# Designing a minibinder for centromere protein X

The target is centromere protein X from Euechinoidea.

Target sequence: MASTSTSSHEDITFKQGTIQRLLQKNFKEEKTKINKDALVLIVELSRIFVNEGACRSAQQAKSEQAMVVEPRHLEKVLPQLLLDF

Starting binder sequence: SRIRELVKKIFKEMGKEDLFEELEKQVNSDMEELKKAGLSEAEVKVYEALSYFLGLLLFLMFSSSEGGKMSPSAREIIKSFLKSLAN

Co-folded model of the target and the binder:
């Protein structure tokens, strides 16, 4: 099994501004504003989600005896990942 | 990846191509950081696919009137997305 030490340095996260833009354009109404504390939490949850998905994809690749993790491994774990979050 | 193309198509069908472009900028920046951190091309592609799917989820979760709760129509979009991946 591969080491689990990757979560501290290689975390993918959406920049706060990008998340804010995605959410604001979806509302279309100028009166809707995203609370700053909520935005910070959404960014942190996004980081956790991506790292968990990458870990499950690697576990899937190992269970198949694959030497390299690939997007197809993510595709296999994605339904369960969605259910767990 | 198939996930990127499906996500792009979904954003286009919703009239949100500008949001997909913002997502693409972020994903490209993240991929460059991962390459600098030493991840292989294959690992970077998995993170890329994850990032596009996450962007779709965030958009769908916050497109409902309940703010962060996934609507029934958003759930159907996700089910259709997963079905397309199985094919």
């Amino acid at each position: 099994m591969a080491s689990t030490s990757t979560s501290s340095h290689e975390d993918i996260t959406f920049k706060q501004g990008t998340i804010q833009r995605l959410l604001q354009k979806n509302f279309k109404e100028e009166k809707t504003k995203i609370n700053k504390d909520a935005l910070v939490l959404i960014v942190e949850l996004s980081r956790i989600f991506v790292n968990e998905g990458a870990c499950r994809s690697a576990q899937q690749a190992k269970s198949e005896q694959a030497m390299v993790v690939e997007p197809r491994h993510l595709e296999k774990v994605l339904p369960q990942l969605l259910l767990d979050f | 990846s198939r996930i990127r193309e499906l996500v792009k198509k979904i954003f286009k069908e919703m009239g949100k191509e500008d949001l997909f472009e913002e997502l693409e900028k972020q994903v490209n920046s993240d991929m460059e950081e991962l390459k600098k951190a030493g991840l292989s091309e294959a690992e970077v592609k998995v993170y890329e696919a994850l990032s596009y799917f996450l962007g779709l989820l965030l958009f769908l979760m916050f497109s409902s009137s309940e703010g962060g709760k996934m609507s029934p129509s958003a759930r159907e979009i996700i089910k259709s997305f997963l079905k397309s991946l199985a094919n």

All structures and binding outcomes described here are predictions from a model, not measurements.

## The central face of helix 3

The first mutant changes the binder by Glu22→Asp, Leu50→Phe and Phe53→His, and it ranks worse. In the starting design, Glu22 forms a salt bridge with target Arg21, while Leu50 and Phe53 rest on a nonpolar patch including target Phe49, Val50, Leu74 and Leu78. The mutant cannot be placed reliably. A shorter acid, a bulkier side chain or a more polar ring could each be responsible.

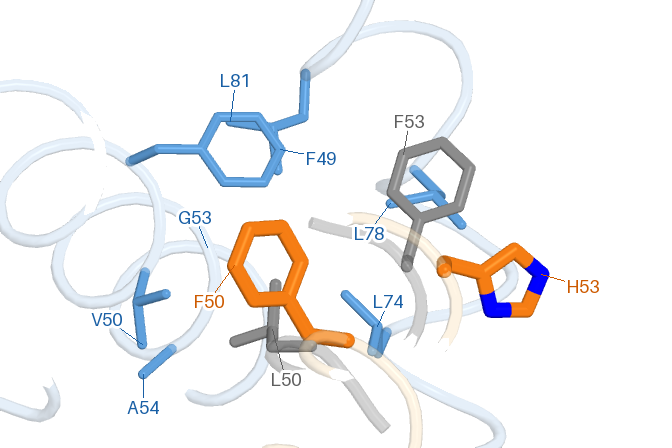
Leu50→Phe and Phe53→His, overlaid on the earlier pose near target Phe49, Val50 and Leu78, with old side chains gray, new ones orange and target residues blue. In every panel, a dashed line is a polar contact in that particular model; the discussion ignores those that don't recur across predictions.

The starting design remains the incumbent, the best so far. With Leu19→Gln, Tyr47→Val and Leu54→Lys, predicted binding is weaker. No dependable pose emerges. Binder Leu19 normally touches target Leu22 and Lys25, and Leu54 lies against target Phe14, Ser46 and Phe49. Burying lysine's charge among those rings is probably costly, although the mutation is not tested alone.

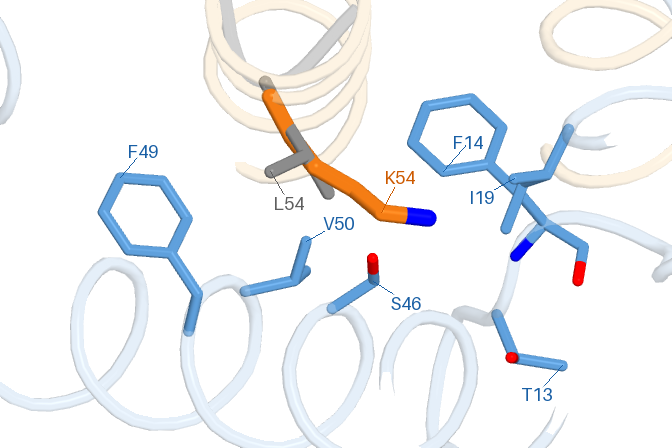
Leu54→Lys, overlaid on the earlier pose near target Phe14, Ser46 and Phe49.

Tyr47→Leu alone is computed to be favorable and becomes the incumbent. The tyrosine on helix 3 reaches target Ile12, Val50 and Ala54, whereas the leucine keeps firm contact only with Ile12. Leucine suits a nonpolar partner, but the contacts do not explain the gain.

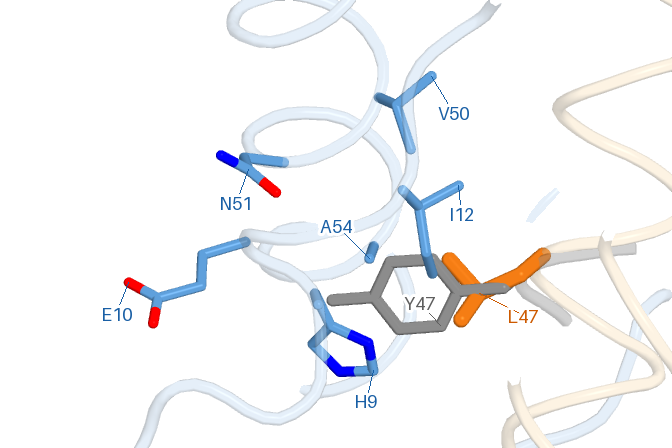
Tyr47→Leu beside target Ile12, Val50 and Ala54.

A mutant carrying Glu33→Arg, Leu50→Ala and Leu58→Glu is far less likely to bind, by the model. Its position on the target is uncertain. Arginine replaces the acid paired with target Lys15, alanine shortens a side chain touching target Phe49, Val50, Gly53 and Leu74, and glutamate puts a charge where leucine meets target Ile19. Their effects cannot be separated.

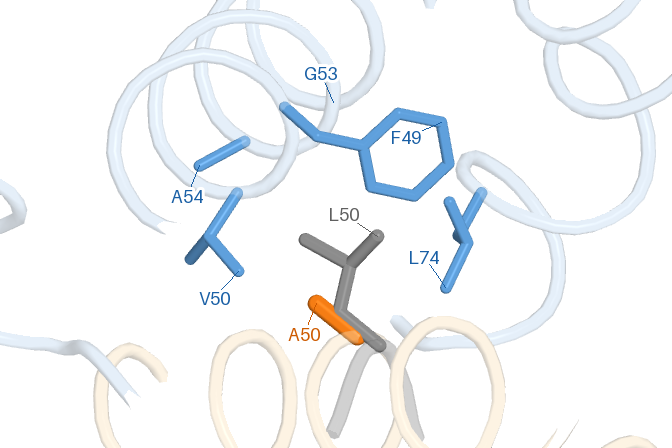
Leu50→Ala, overlaid on the earlier pose near target Phe49, Val50 and Leu74.

Combining Ser1→Met, Lys35→Arg and Leu50→Ala ranks far worse. Again the model finds no reliable arrangement. Binder Ser1 only grazes target Pro71 and Lys35 has no steady partner, so suspicion falls on the lost bulk at position 50. That inference is limited to this sequence background.

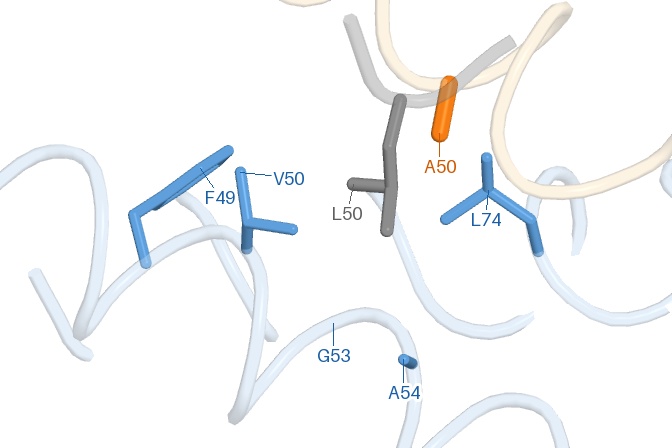
Leu50→Ala, overlaid on the earlier pose beside target Val50, Gly53 and Ala54.

## Around target Phe14 and along helix 3

Predicted binding is far stronger with Asp30→Asn, Ser51→Phe and Ser80→Asn, and all three are carried forward. On helix 2, Asp30 only brushes the target's loop, whereas Asn30 touches target Ile12 and hydrogen-bonds to the backbone of Thr13. Ser51 meets only target Phe14, but Phe51 also reaches Val50, plausibly filling a nonpolar gap. Position 80 stays clear of the target. The first two mutations are the likelier contributors, though neither is isolated.

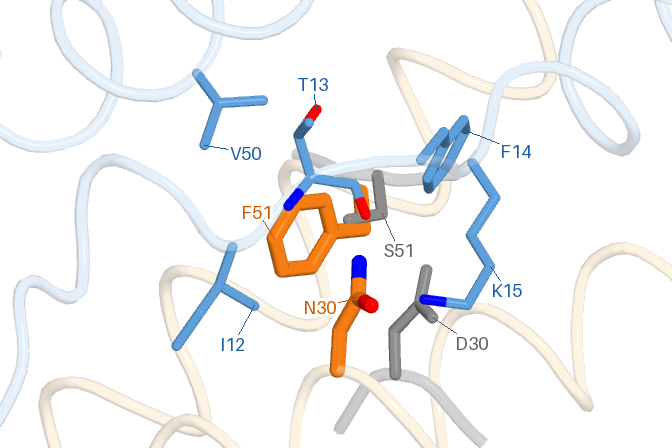
Asp30→Asn and Ser51→Phe beside target Ile12, Thr13, Phe14 and Val50.

Lys16→Glu, Asn30→Ser and Val46→Phe together are computed to be strongly unfavorable. Position 16 remains peripheral, while the shorter Ser30 loses both target Ile12 and the bond to Thr13. Phe46 keeps target Val69 and Glu70 and trades Pro71 for Ala54, Ser57 and Leu74. Binder Gln26 also loses its bond to the backbone of target Lys15, so the wider packing may come at the expense of helix 2's grip.

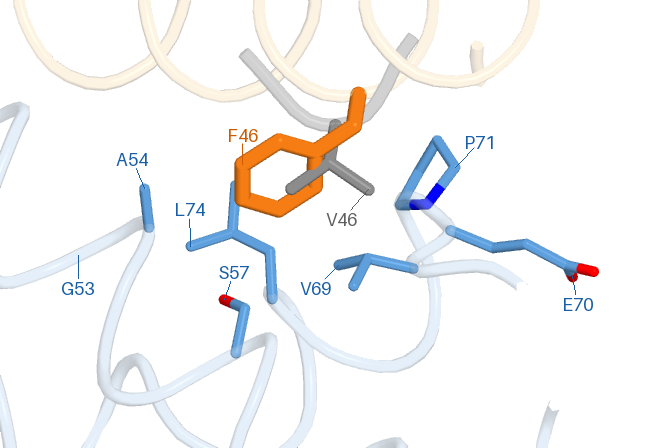
Val46→Phe among target Ala54, Ser57, Val69, Pro71 and Leu74.

The mutant with Met14→Lys, Asn30→Glu and Phe51→Lys ranks far worse. It has no trustworthy pose. Binder Met14 makes no steady target contact, which points toward the other two mutations. Glutamate lacks the amide that can donate a hydrogen bond to target Thr13, and lysine brings a charge to the nonpolar site by target Phe14 and Val50.

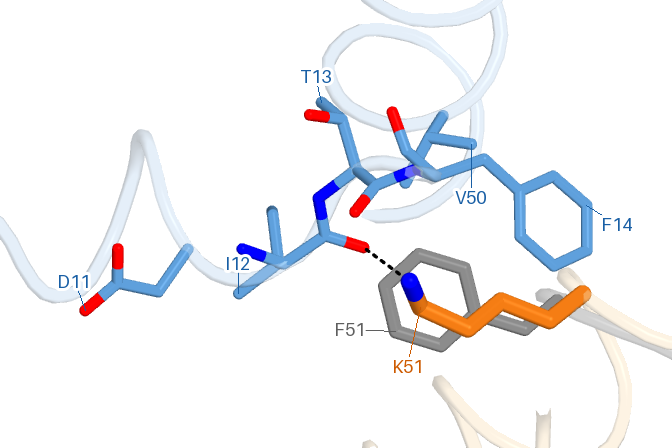
Phe51→Lys near target Ile12, Phe14 and Val50.

Glu33→Gln, Ala49→Val and Leu58→Phe make predicted binding much weaker. Position 33 still touches target Ile12, Val49 settles against target Pro71 and Leu74, and Phe58 adds target Ile42 and Ser46 to the leucine's partners. However, binder Ile3 loses target Leu74 and Glu75, and binder Leu57 loses target Phe49. The larger side chains may wedge other parts of the interface apart.

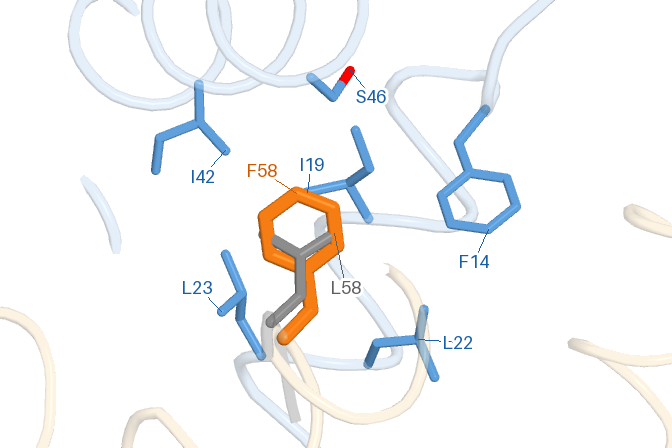
Leu58→Phe among target Phe14, Ile19, Leu22, Leu23 and Ile42.

With Glu22→Gln, Leu54→Lys and Leu58→Glu, the binder is much less likely to bind, by the model. No convincing complex forms. Glutamine cannot keep the salt bridge to target Arg21. Both leucines lie against target Phe14, with Leu58 also touching Ile19, Leu22 and Leu23, a surface that offers little to compensate buried charges. Each of the two charged replacements has now accompanied a loss in different company.

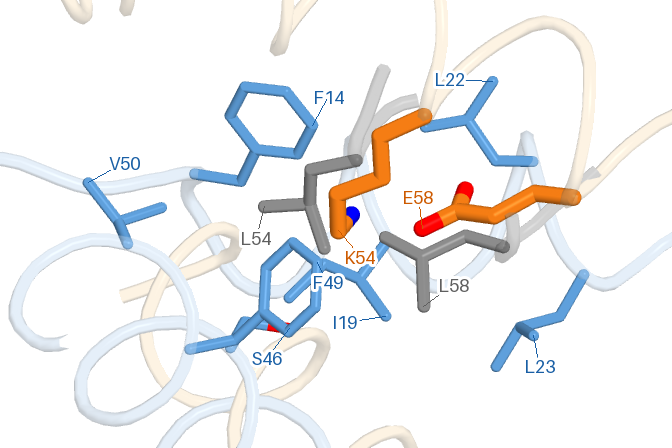
Leu58→Glu and Leu54→Lys, overlaid on the earlier pose near target Phe14, Leu22 and Phe49.

The combination of Gln26→Asp, Leu47→Tyr and Leu50→Ala ranks better and becomes the incumbent. Asp26, on helix 2, keeps glutamine's hydrogen bonds to target Thr18 and the Lys15 backbone, and adds a salt bridge with Lys15. Leu47 by now only skims target Val50 and Ala54, whereas the restored tyrosine rests on both and hydrogen-bonds to target Asn51. Ala50 touches only target Val50.

Alanine at 50 appeared in two much poorer mutants, and leucine once outranked tyrosine at 47, so these positions seem to depend on their surroundings. Perhaps the small alanine leaves room for Tyr47 and Phe51 to settle, but no mutant separates these effects.

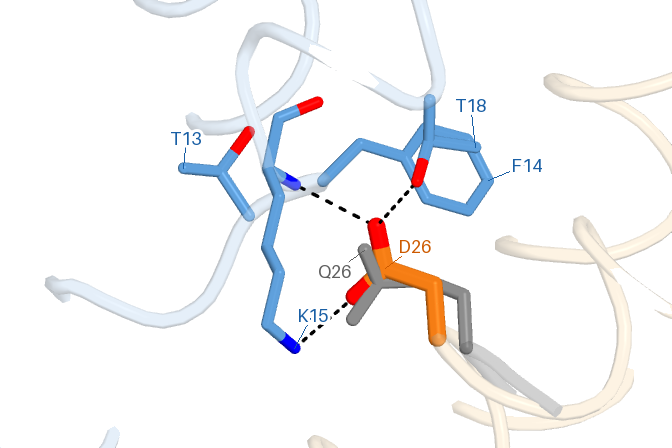
Gln26→Asp beside target Phe14, Lys15 and Thr18.

## The edges of the interface

Lys16→Tyr, Leu39→His and Ala49→Tyr are computed to be unfavorable as a set. In the binder's loops, Tyr16 gains target Lys25 while His39 loosens the contact with target His9. Tyr49 lies against target Pro71 and Leu74 and hydrogen-bonds to Glu75. Meanwhile, binder Arg2 loses its salt bridge to that glutamate, and Ile3 loses its packing. As with valine, extra bulk at 49 may displace helix 1.

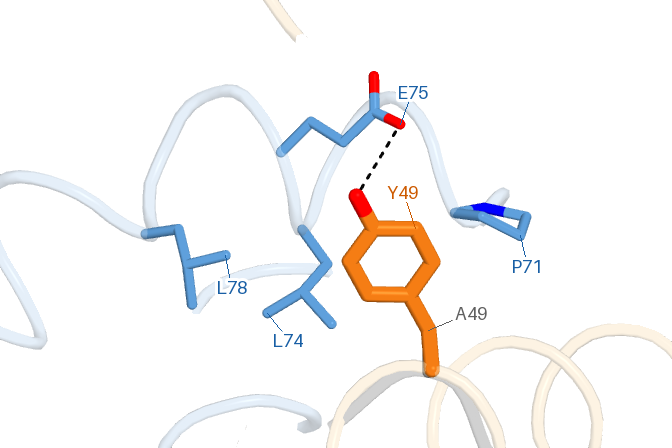
Ala49→Tyr beside target Pro71, Leu74 and Glu75.

Ile3→Val leaves the ranking about the same, and the incumbent stays. The shorter side chain on helix 1 keeps target Glu75 but no longer reaches Leu74. That contact alone seems dispensable, or is offset by new ones, such as binder Lys16 with target Lys25.

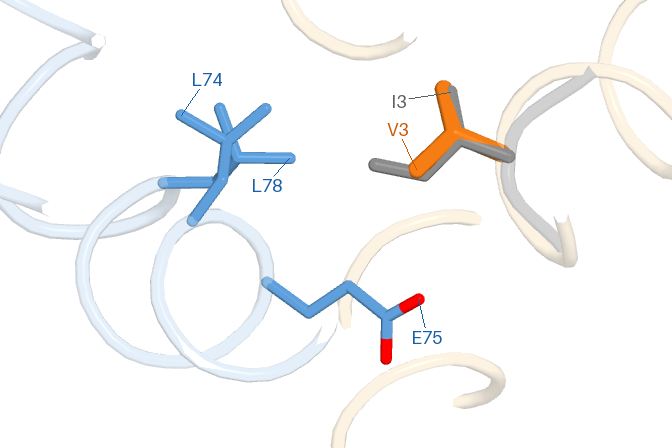
Ile3→Val near target Leu74 and Glu75.

Predicted binding is far weaker for Leu39→Ile, Phe51→Arg and Phe59→Leu. Ile39 retains target His9, and Leu59 gains a backbone hydrogen bond with target Asn26. Arg51 still meets target Phe14 and Val50 and bonds to the Thr13 backbone, but loses Ile12. The salt bridge from binder Asp26 to target Lys15 also disappears. Together with the lysine mutant, this suggests that a positive side chain replaces the ring at 51 poorly.

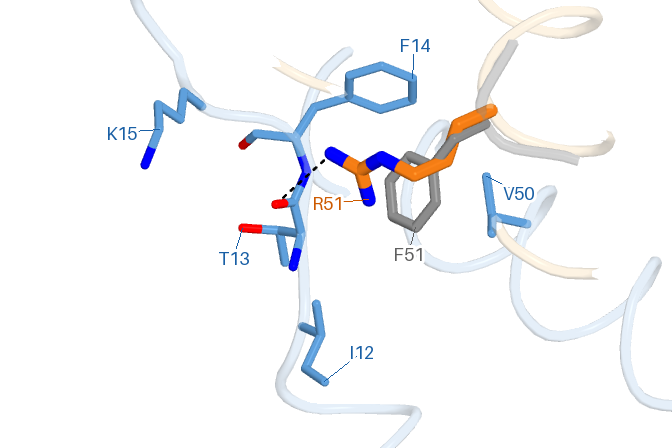
Phe51→Arg beside target Ile12, Thr13, Phe14 and Val50.

Phe59→Tyr is computed to be roughly neutral and is not kept. The phenylalanine only grazes target Leu22 and Lys25, while the tyrosine sits more firmly on Leu22. Binder Val27 loses target Phe14, which may cancel any benefit.

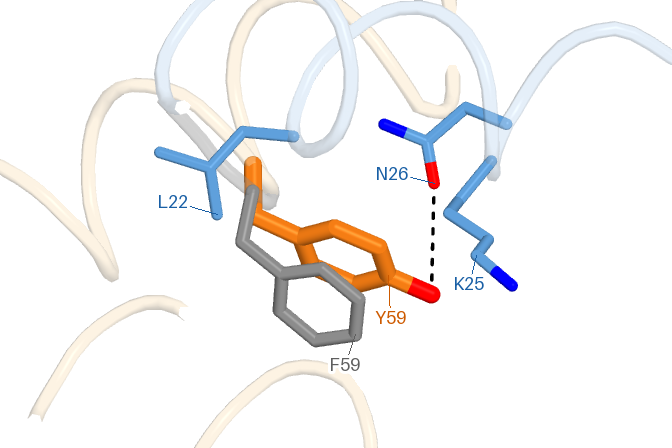
Phe59→Tyr near target Leu22, Lys25 and Asn26.

A mutant with Leu23→Glu, Glu43→Met and Phe62→Ile ranks far worse. Met43 gains a hold on target Val69, and Ile62 extends from target Leu23 to Leu22 and Asn26. Glu23, however, places an acid against target Phe14, and binder Asp26 again loses its salt bridge. The charge beside the ring is a plausible cause, though it is not tested alone.

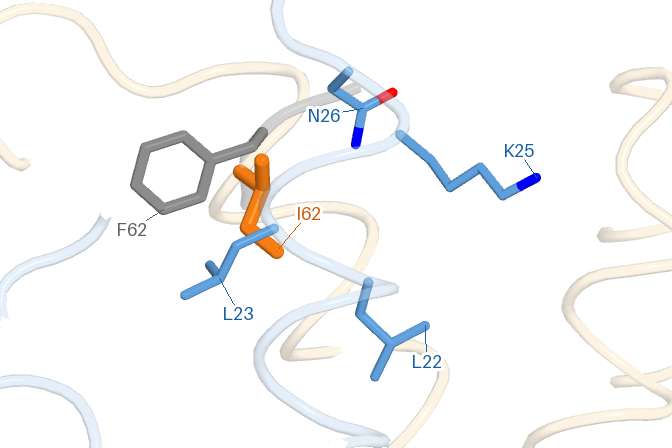
Phe62→Ile near target Leu22, Leu23 and Asn26.

## The interface as a whole

The best design carries Gln26→Asp, Asp30→Asn, Leu50→Ala, Ser51→Phe and Ser80→Asn, with position 47 back at tyrosine. It ranks far better than the starting design, and its interface is predicted with confidence.

Final binder sequence: SRIRELVKKIFKEMGKEDLFEELEKDVNSNMEELKKAGLSEAEVKVYEAAFYFLGLLLFLMFSSSEGGKMSPSAREIIKNFLKSLAN

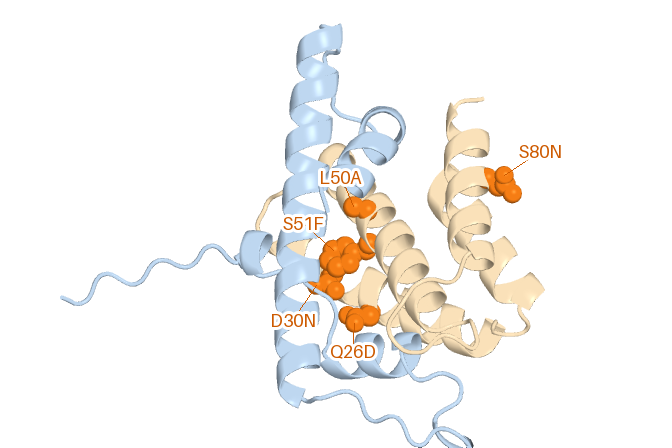
The final complex, with the target pale blue, the binder pale orange and side chains that differ from the start as orange spheres.

The predictions favor a nonpolar cover for target Phe14, supplied by binder Leu23, Val27, Phe51, Leu54 and Leu58. Binder Phe53 and Leu57 continue that cover across target Phe49. Tyr47 and the small Ala50 fit against target Val50 in the presence of Phe51, although neither is favored in every background.

Around this core, the model favors well-matched polar groups: an acid at binder position 26 for target Lys15 and Thr18, and an amide at 30 for the Thr13 backbone. The best design also keeps binder Glu22 paired with target Arg21 and binder Arg2 with target Glu75. Conservative changes at binder positions 3 and 59 make little difference.

Mostly on the evidence of combined mutations, the predictions argue against charges at binder positions 23, 51, 54 and 58, and against extra bulk at 46, 49 and 58. They favor side chains that fit their own site while leaving neighboring contacts intact.